# Binder substitutions against an Immunity protein 35 domain-containing protein

The target is an Immunity protein 35 domain-containing protein from Flavobacteriales.

Target sequence: MLNKEEIKEIAKRYVKEIQEEINIELIILSEMTINKSYGSIYFWGAKDSKKHRLAGNGPFLVESKAGRVLQFGTADPTEYYITQYENGTWKPGSNDVWYPN

Starting minibinder sequence: ESEVVKEFLRAFDELGDGESRVVRVDKSEDFPDEEPEEIEFRFRKVRVDGKELLIPEDIPDDTEYVLVRKSKGMLLITYAASLAELQ

Backbone model:
Amino acid sequence: MLNKEEIKEIAKRYVKEIQEEINIELIILSEMTINKSYGSIYFWGAKDSKKHRLAGNGPFLVESKAGRVLQFGTADPTEYYITQYENGTWKPGSNDVWYPN
Amino acid sequence: ESEVVKEFLRAFDELGDGESRVVRVDKSEDFPDEEPEEIEFRFRKVRVDGKELLIPEDIPDDTEYVLVRKSKGMLLITYAASLAELQ
Repeated sequence: MLNKEEIKEIAKRYVKEIQEEINIELIILSEMTINKSYGSIYFWGAKDSKKHRLAGNGPFLVESKAGRVLQFGTADPTEYYITQYENGTWKPGSNDVWYPN
Repeated sequence: ESEVVKEFLRAFDELGDGESRVVRVDKSEDFPDEEPEEIEFRFRKVRVDGKELLIPEDIPDDTEYVLVRKSKGMLLITYAASLAELQ
């Protein structure tokens, strides 16, 4: 089981990888982080939000067990995706999953 | 319905992953009496290829150009007052 510091480091790596691909400086919105027993859900976006806007940059979950990252969508409220995850009814596609190693 | 929003929707529909487009914005026809105020972000929900996206409806007042890119299933929008800013 990973601790909160370890999963936050994974979240930073995930966002940094996206930042390098899209060449827009990104930031985790730490004040919006949702902590759960199974991991944490991170919100993120462009650091300079007046210069850059993103659509489709949904929050993501980093699981405590092994640091698997699950990317949520933006079409529904975050609580919908959390509920689907917690109920075991969400089936992530290959593009919705990222592994830290 | 703003012409900028129509351009965002067209760009998302037409662009492939990794492609980009620069859109010139003519605000004089759309907002002749626009007053400076704090911007509340307005979004429109759209459905593309089975995904729903939230697209911003407002743009900054000094914007003359908008760079629109599509990457990783996201729409990436950069506002600029001149083409040189998009380099």

Every structure and every change in binding described here is computed, not measured.

## Design 1: K72Q and L75F

With K72Q and L75F, predicted binding is essentially unchanged. Binder loop residue 72 still rests against target E21, although neutral glutamine cannot keep lysine's salt bridge. Binder residue 75, in strand 5, retains its backbone hydrogen bond to target A55, a bond that needs no particular side chain. Binder F43 also gains contact with target R53. The starting sequence remains the template, the best design so far, on which the next is built.

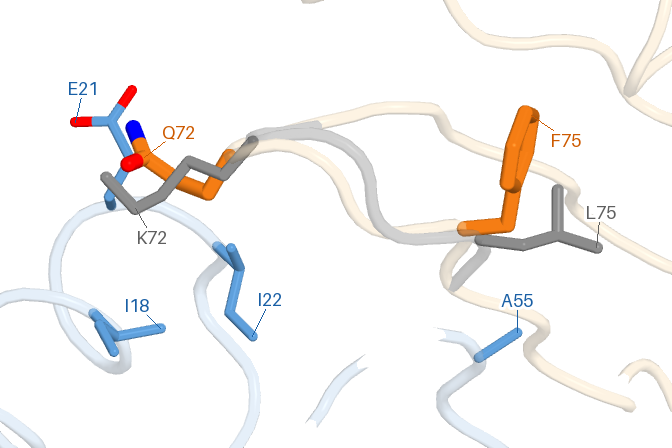
L75F and K72Q, with old side chains in gray, new ones in orange, and target I18, E21, I22 and A55 in blue. Each close-up shows one of several predicted models, with close polar atoms joined by dashes; only those that persist from model to model count as bonds in the text.

## Design 2: D30L and S71F

D30L with S71F gives a better predicted binder. In binder strand 4, the small S71 only grazes target E21 and I22, whereas phenylalanine packs against both helix residues. Binder loop residue 30 has no stable target contact in either form. Binder L76 gains target L54, while binder K72 loses its packing against target E21. Added nonpolar contact is a plausible cause, but neither substitution is tested alone. Both enter the template.

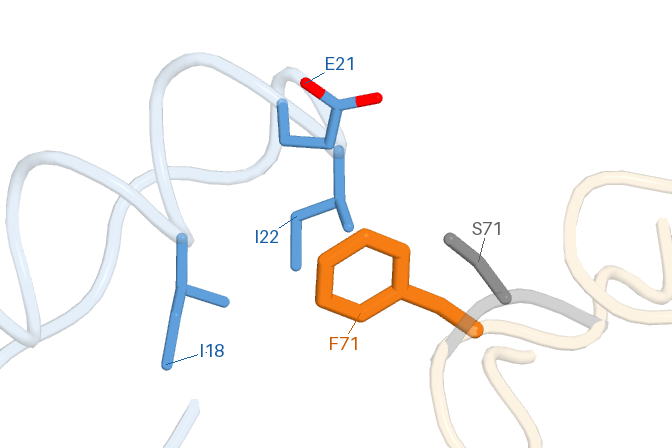
S71F beside target I18, E21 and I22.

## Design 3: D62E

D62E comes out ahead in the prediction. It lengthens a binder loop side chain by one methylene and preserves the negative charge. Neither residue makes a lasting contact with the target, so the contacts do not explain the gain. E62 is carried forward.

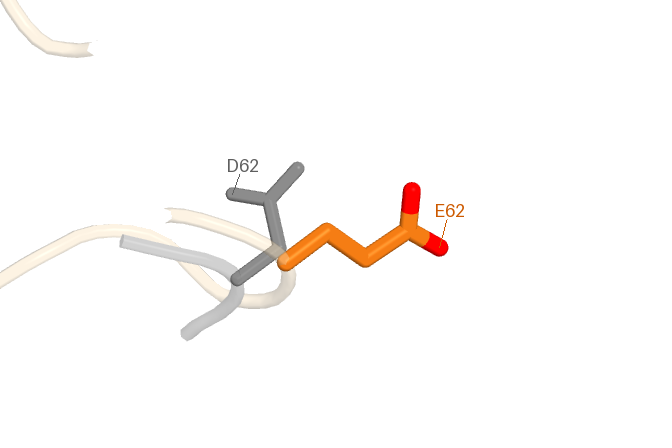
D62E, with no target residue near enough to draw.

## Design 4: M74N

M74N is predicted to be severely damaging. In the template, this strand 5 methionine lies against target W44, G56 and N57; with asparagine, the binder cannot be placed reliably. A long, flexible, nonpolar side chain probably suits the surface around the tryptophan in a way that a short polar amide does not. The template keeps M74.

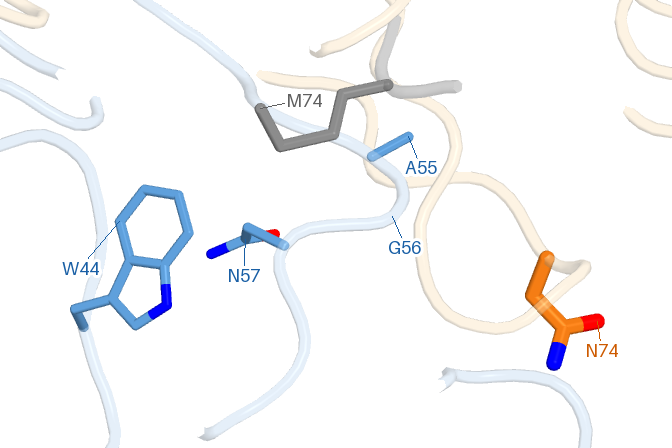
M74N laid onto the template's pose, with target W44, A55, G56 and N57.

## Design 5: L54W and I77Q

The design carrying L54W and I77Q underperforms badly in silico, and its binding mode is uncertain. In the template, binder L54 only brushes target A55, while binder I77 pairs with the backbone of target R53 and packs against that residue. Tryptophan may be too bulky, or glutamine may be a poor replacement for a branched hydrocarbon. Neither substitution is kept.

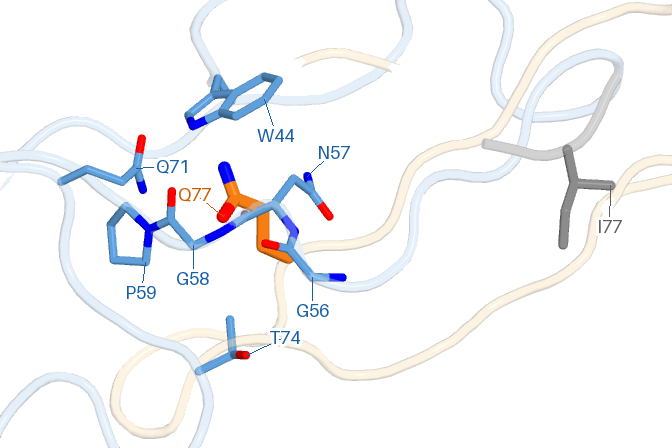
I77Q laid onto the template's pose, with target W44, G56, N57, G58, P59, Q71 and T74.

## Design 6: R69A and L75M

The modelled interface deteriorates sharply with R69A and L75M, leaving no dependable placement. In the template, binder R69 hydrogen-bonds to the backbone of target I22, which an alanine side chain cannot do. Binder residue 75 bonds to target A55 through its backbone and accepts phenylalanine in design 1, so suspicion falls more on the lost arginine, without proof. The template stands.

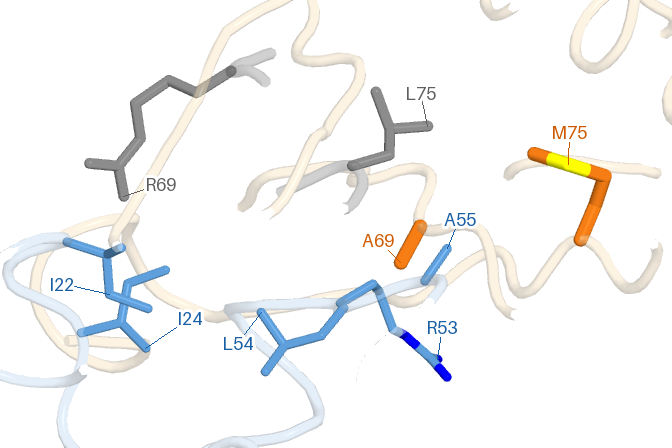
L75M and R69A laid onto the template's pose, with target I22, I24, R53, L54 and A55.

## Design 7: I77V and Y79P

Combining I77V and Y79P makes a far poorer predicted binder, with no trustworthy model of the complex. Template Y79 forms backbone hydrogen bonds with target K51 and packs against target K51 and R53. Proline lacks an amide hydrogen and fits strands poorly, so it probably disrupts this pairing. Valine also trims the side chain that binder residue 77 offers target R53. Both are discarded.

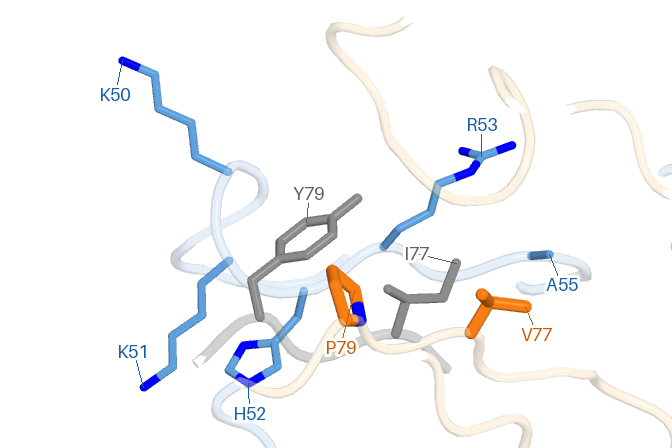
I77V and Y79P with target K50, K51, H52, R53 and A55.

## Design 8: F41A and M74F

F41A with M74F comes out far behind in the prediction. Binder F41, in strand 2, lies against target K50 and R53, and alanine loses both contacts. Binder F74 still reaches target W44, G56 and N57. Elsewhere, binder F71 gains target I18 and binder L53 loses target A55. The missing ring at 41 may be costly, or a rigid ring at 74 may fit less well than methionine. The template is unchanged.

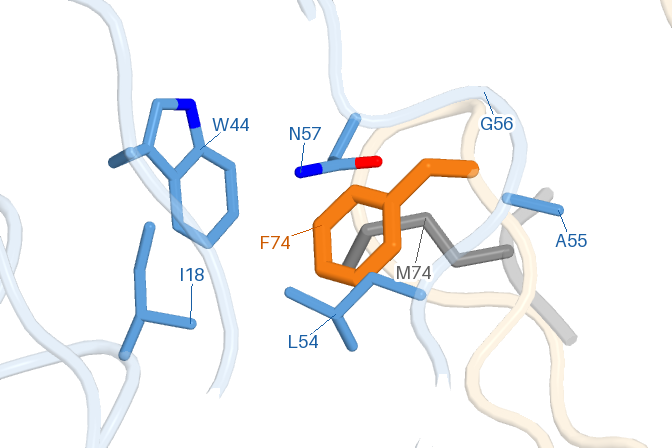
M74F among target I18, W44, L54, A55, G56 and N57.

## Design 9: L54P and T78Y

Together, L54P and T78Y are predicted to be highly damaging, and no convincing pose emerges. Template T78 fits against target K51 and H52 and hydrogen-bonds to the histidine; tyrosine may be too large for that space. Binder L54 has only a glancing contact with target A55, but proline there could distort the binder's own strand 3. Neither is adopted.

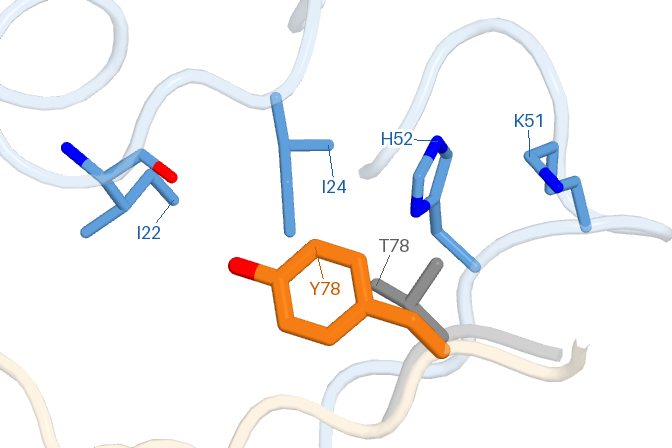
T78Y laid onto the template's pose, with target I22, I24, K51 and H52.

## Design 10: K51R and L76V

With binder substitutions K51R and L76V, the design outperforms the template in silico. The pose shifts, and binder V76 touches target I24 as well as the I22 and L54 that leucine reaches. Valine favors strands and may sit more neatly on this hydrophobic patch, though its effect is not isolated. Binder K51 skims target T74 and A75, whereas R51 has no stable partner.

Binder F71 gains target I18, while binder E52, L53 and P56 lose contacts with target T74, A75's neighbor, and with target A55 and R53, respectively. Both substitutions join the template.

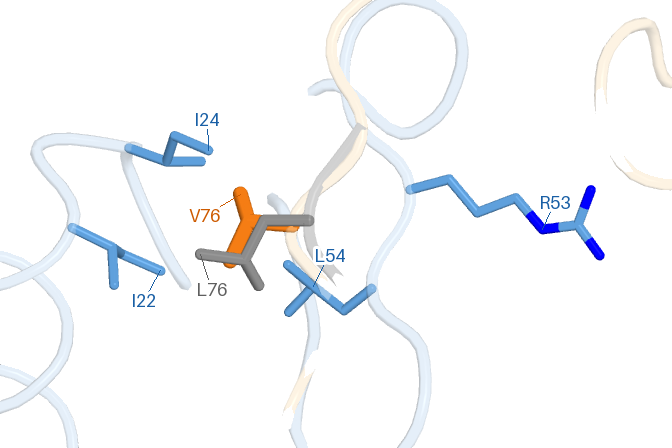
L76V with target I22, I24, R53 and L54.

## Design 11: P32E and R51K

P32E plus the reversion R51K yields a poorer predicted binder. Neither binder position holds a steady target contact before or after, but the pose moves. Binder V76 loses target I24, while binder F43 and P56 meet target R53 and binder E52 meets target A75. The cost seems indirect, and the template stays as it is.

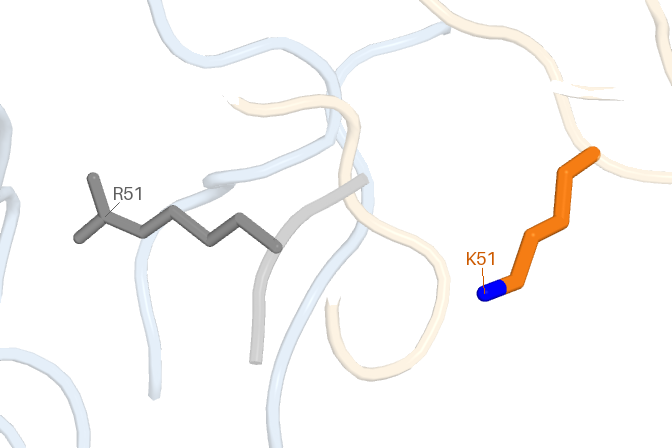
R51K, with the old binder laid onto the new pose and no target residue near enough to draw.

## Design 12: F71S

The single reversion F71S underperforms in silico. Phenylalanine covers target I18, E21 and I22, whereas serine scarcely reaches the last two. Binder V76 also loses target I22, and binder Y79 stops packing against target K51. New contacts from binder V5 to target A55 and binder K72 to target E21, including a salt bridge, apparently do not compensate in this background. F71 stays in the template.

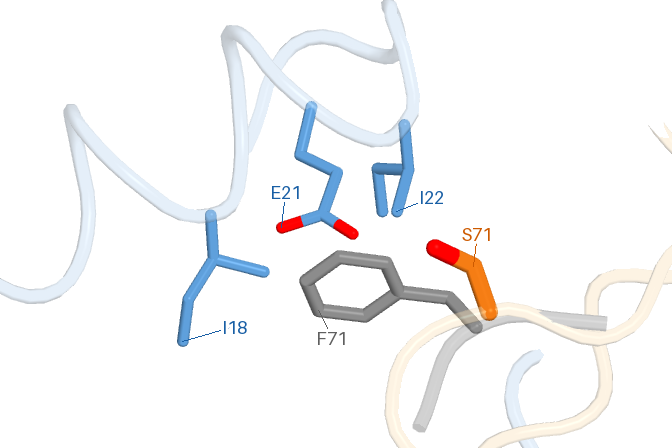
F71S beside target I18, E21 and I22.

## Design 13: P32E

On its own, P32E comes out behind in the prediction. This binder loop position engages the target with neither side chain, yet the pose shifts. Binder V76 loses target I22 and I24, while binder F41 and F43 gain target R53 and binder E52 gains target A75. Removing proline may loosen the loop and alter how the binder settles. The template is retained.

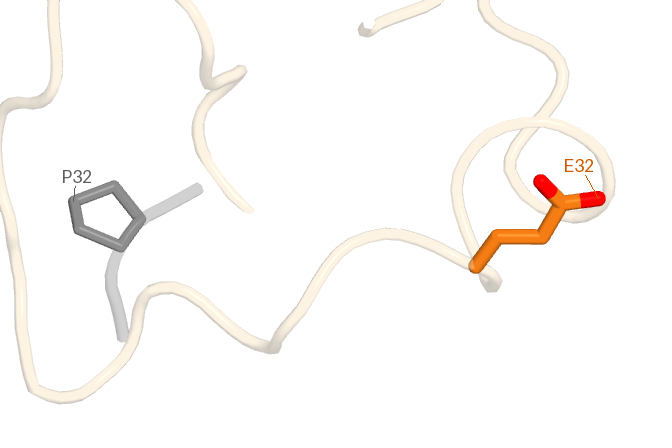
P32E, with the old binder laid onto the new pose and no target residue near enough to draw.

## Design 14: P32E and F71S

When P32E and F71S are combined, the modelled interface improves, although each alone is unfavorable. Binder E32 now forms a salt bridge with target K50, where proline has no contact. S71 again gives up the ring's packing on target I18, E21 and I22. Binder S2 gains a hydrogen bond to target R53, and binder V5 and K72 pack against target A55 and E21, respectively. Binder V76 loses target I22, and target K51 loses its packing with binder Y79 and its salt bridge with binder E85.

Perhaps removing the ring lets the binder settle so that glutamate can reach the lysine. A substitution's predicted effect can thus depend on its background. This design becomes the template.

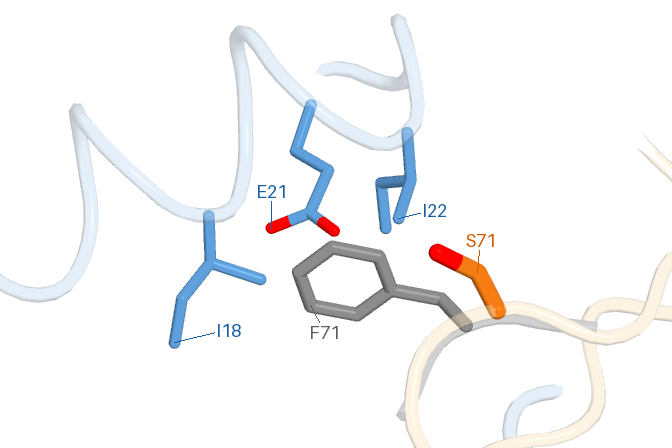
F71S with target I18, E21 and I22.

## Design 15: T78W

T78W produces a much poorer predicted binder, whose position on the target is unresolved. Threonine offers target K51 and H52 a compact side chain and hydrogen-bonds to the histidine. The large indole probably cannot fit there, a reading consistent with the tyrosine in design 9. The template keeps T78.

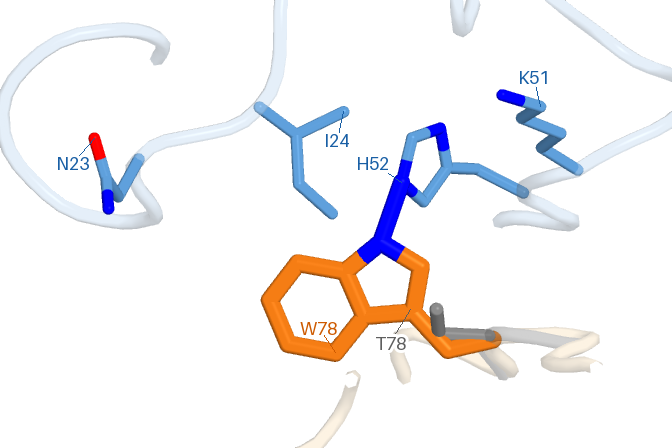
T78W with target N23, I24, K51 and H52.

## Design 16: Y79L

Y79L is predicted to be damaging. Leucine preserves the backbone pairing with target K51 and adds packing against it, but a further hydrogen bond to that lysine disappears. Binder S2 also loses its bond to target R53, while binder F31 gains target K51, H52 and R53. The added packing may not repay the lost hydrogen bonds. Y79 remains.

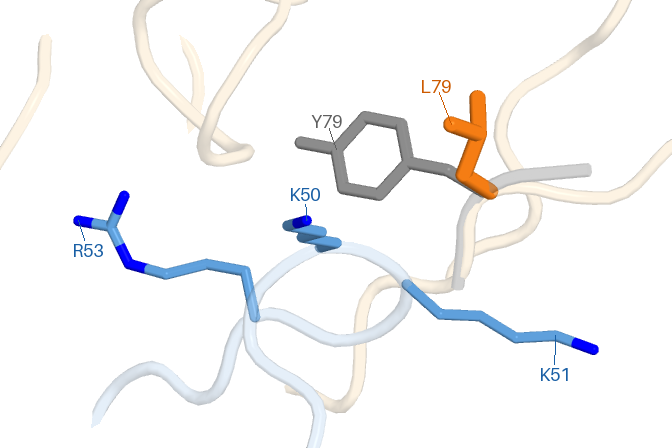
Y79L with target K50, K51 and R53.

## Design 17: I77Q and Y79R

The modelled interface deteriorates greatly under I77Q and Y79R. Both binder positions keep their backbone pairing, but Q77 loses isoleucine's packing against target R53, and R79 trades a hydrogen bond for packing on target K51. Binder S2 and R51 lose their bonds to target R53 and E21, although other contacts appear, including a salt bridge from binder E85 to target K51. Lost nonpolar contact and extra positive charge beside a basic target segment could both contribute. Neither substitution is kept.

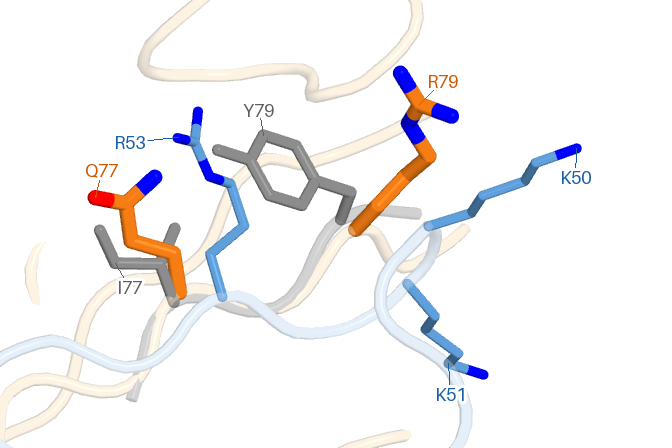
I77Q and Y79R with target K50, K51 and R53.

## Design 18: I77T and T78D

I77T with T78D falls far behind in the prediction, and the binder finds no well-defined pose. Threonine makes the side chain facing target R53 smaller and more polar. Aspartate might seem suited to target K51 and H52 by charge, but it lacks threonine's methyl group and preference for strands. Either change could weaken the strand's fit, and the template takes neither.

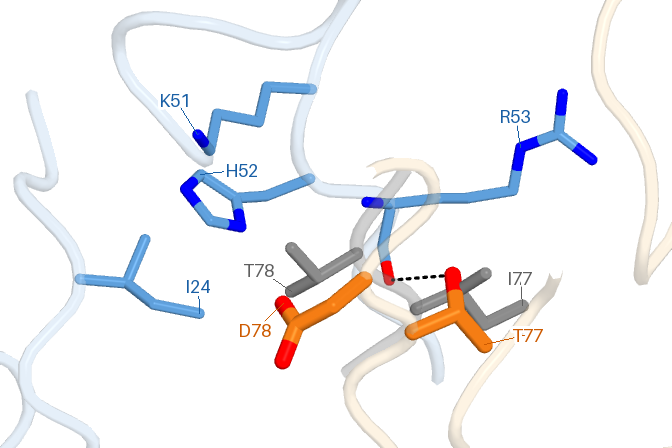
I77T and T78D with target I24, K51, H52 and R53.

## Design 19: R51M and I77L

The R51M and I77L design underperforms by a wide margin in silico. In the current template, binder R51 hydrogen-bonds to the backbone of target E21, and methionine loses this link. Binder L77 keeps both backbone pairing and packing with target R53. The pose shifts, however: binder S2 and E29 lose target R53 and binder V5 loses target A55, while binder F41 gains target R53 and binder E52 gains target T74 and A75. The lost arginine or leucine's different branching could be responsible. Both are rejected.

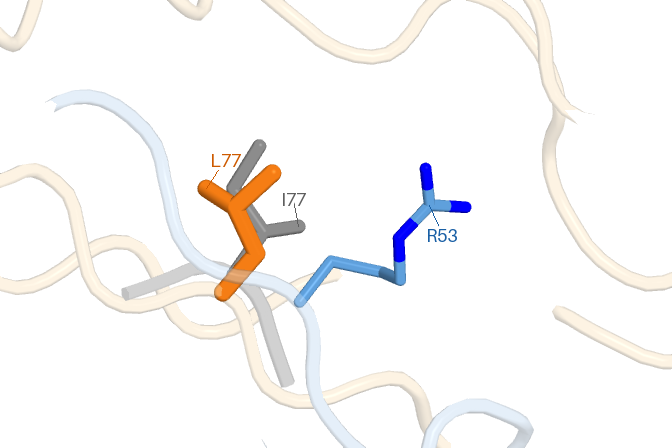
I77L beside target R53.

## The final design and what the predictions favor

Design 14 is the best overall and a far better predicted binder than the start, with a confidently modelled interface. It carries D30L, P32E, K51R, D62E and L76V.

Final sequence: ESEVVKEFLRAFDELGDGESRVVRVDKSELFEDEEPEEIEFRFRKVRVDGRELLIPEDIPDETEYVLVRKSKGMLVITYAASLAELQ

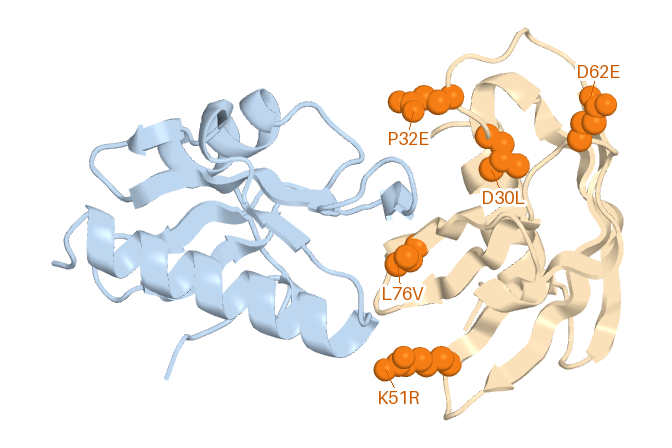
The final complex, with the target in pale blue, the binder in pale orange and side chains that differ from the start as orange spheres.

The predictions favor a binder whose strand 5 pairs with the target backbone, joining binder residues 75, 77 and 79 to target A55, R53 and K51. Along this strand they prefer flexible, nonpolar methionine at 74 against target W44, compact valine at 76 against target I24 and L54, isoleucine at 77 against target R53, small hydrogen-bonding threonine at 78 beside target H52, and tyrosine at 79. The side chain at 75 appears less constrained.

Around the strand, the favored design uses binder R51 and R69 to bond to the backbone of target E21 and I22, and binder E32 and K72 to form salt bridges with target K50 and E21. Binder positions 32 and 71 are best chosen together: proline with phenylalanine or, better, glutamate with serine.

The predictions argue against a short polar residue at 74 and a bulky one at 78. On the less certain evidence of paired substitutions, they also discourage proline in the binder's strands, replacing I77, and removing the arginines that reach the target backbone.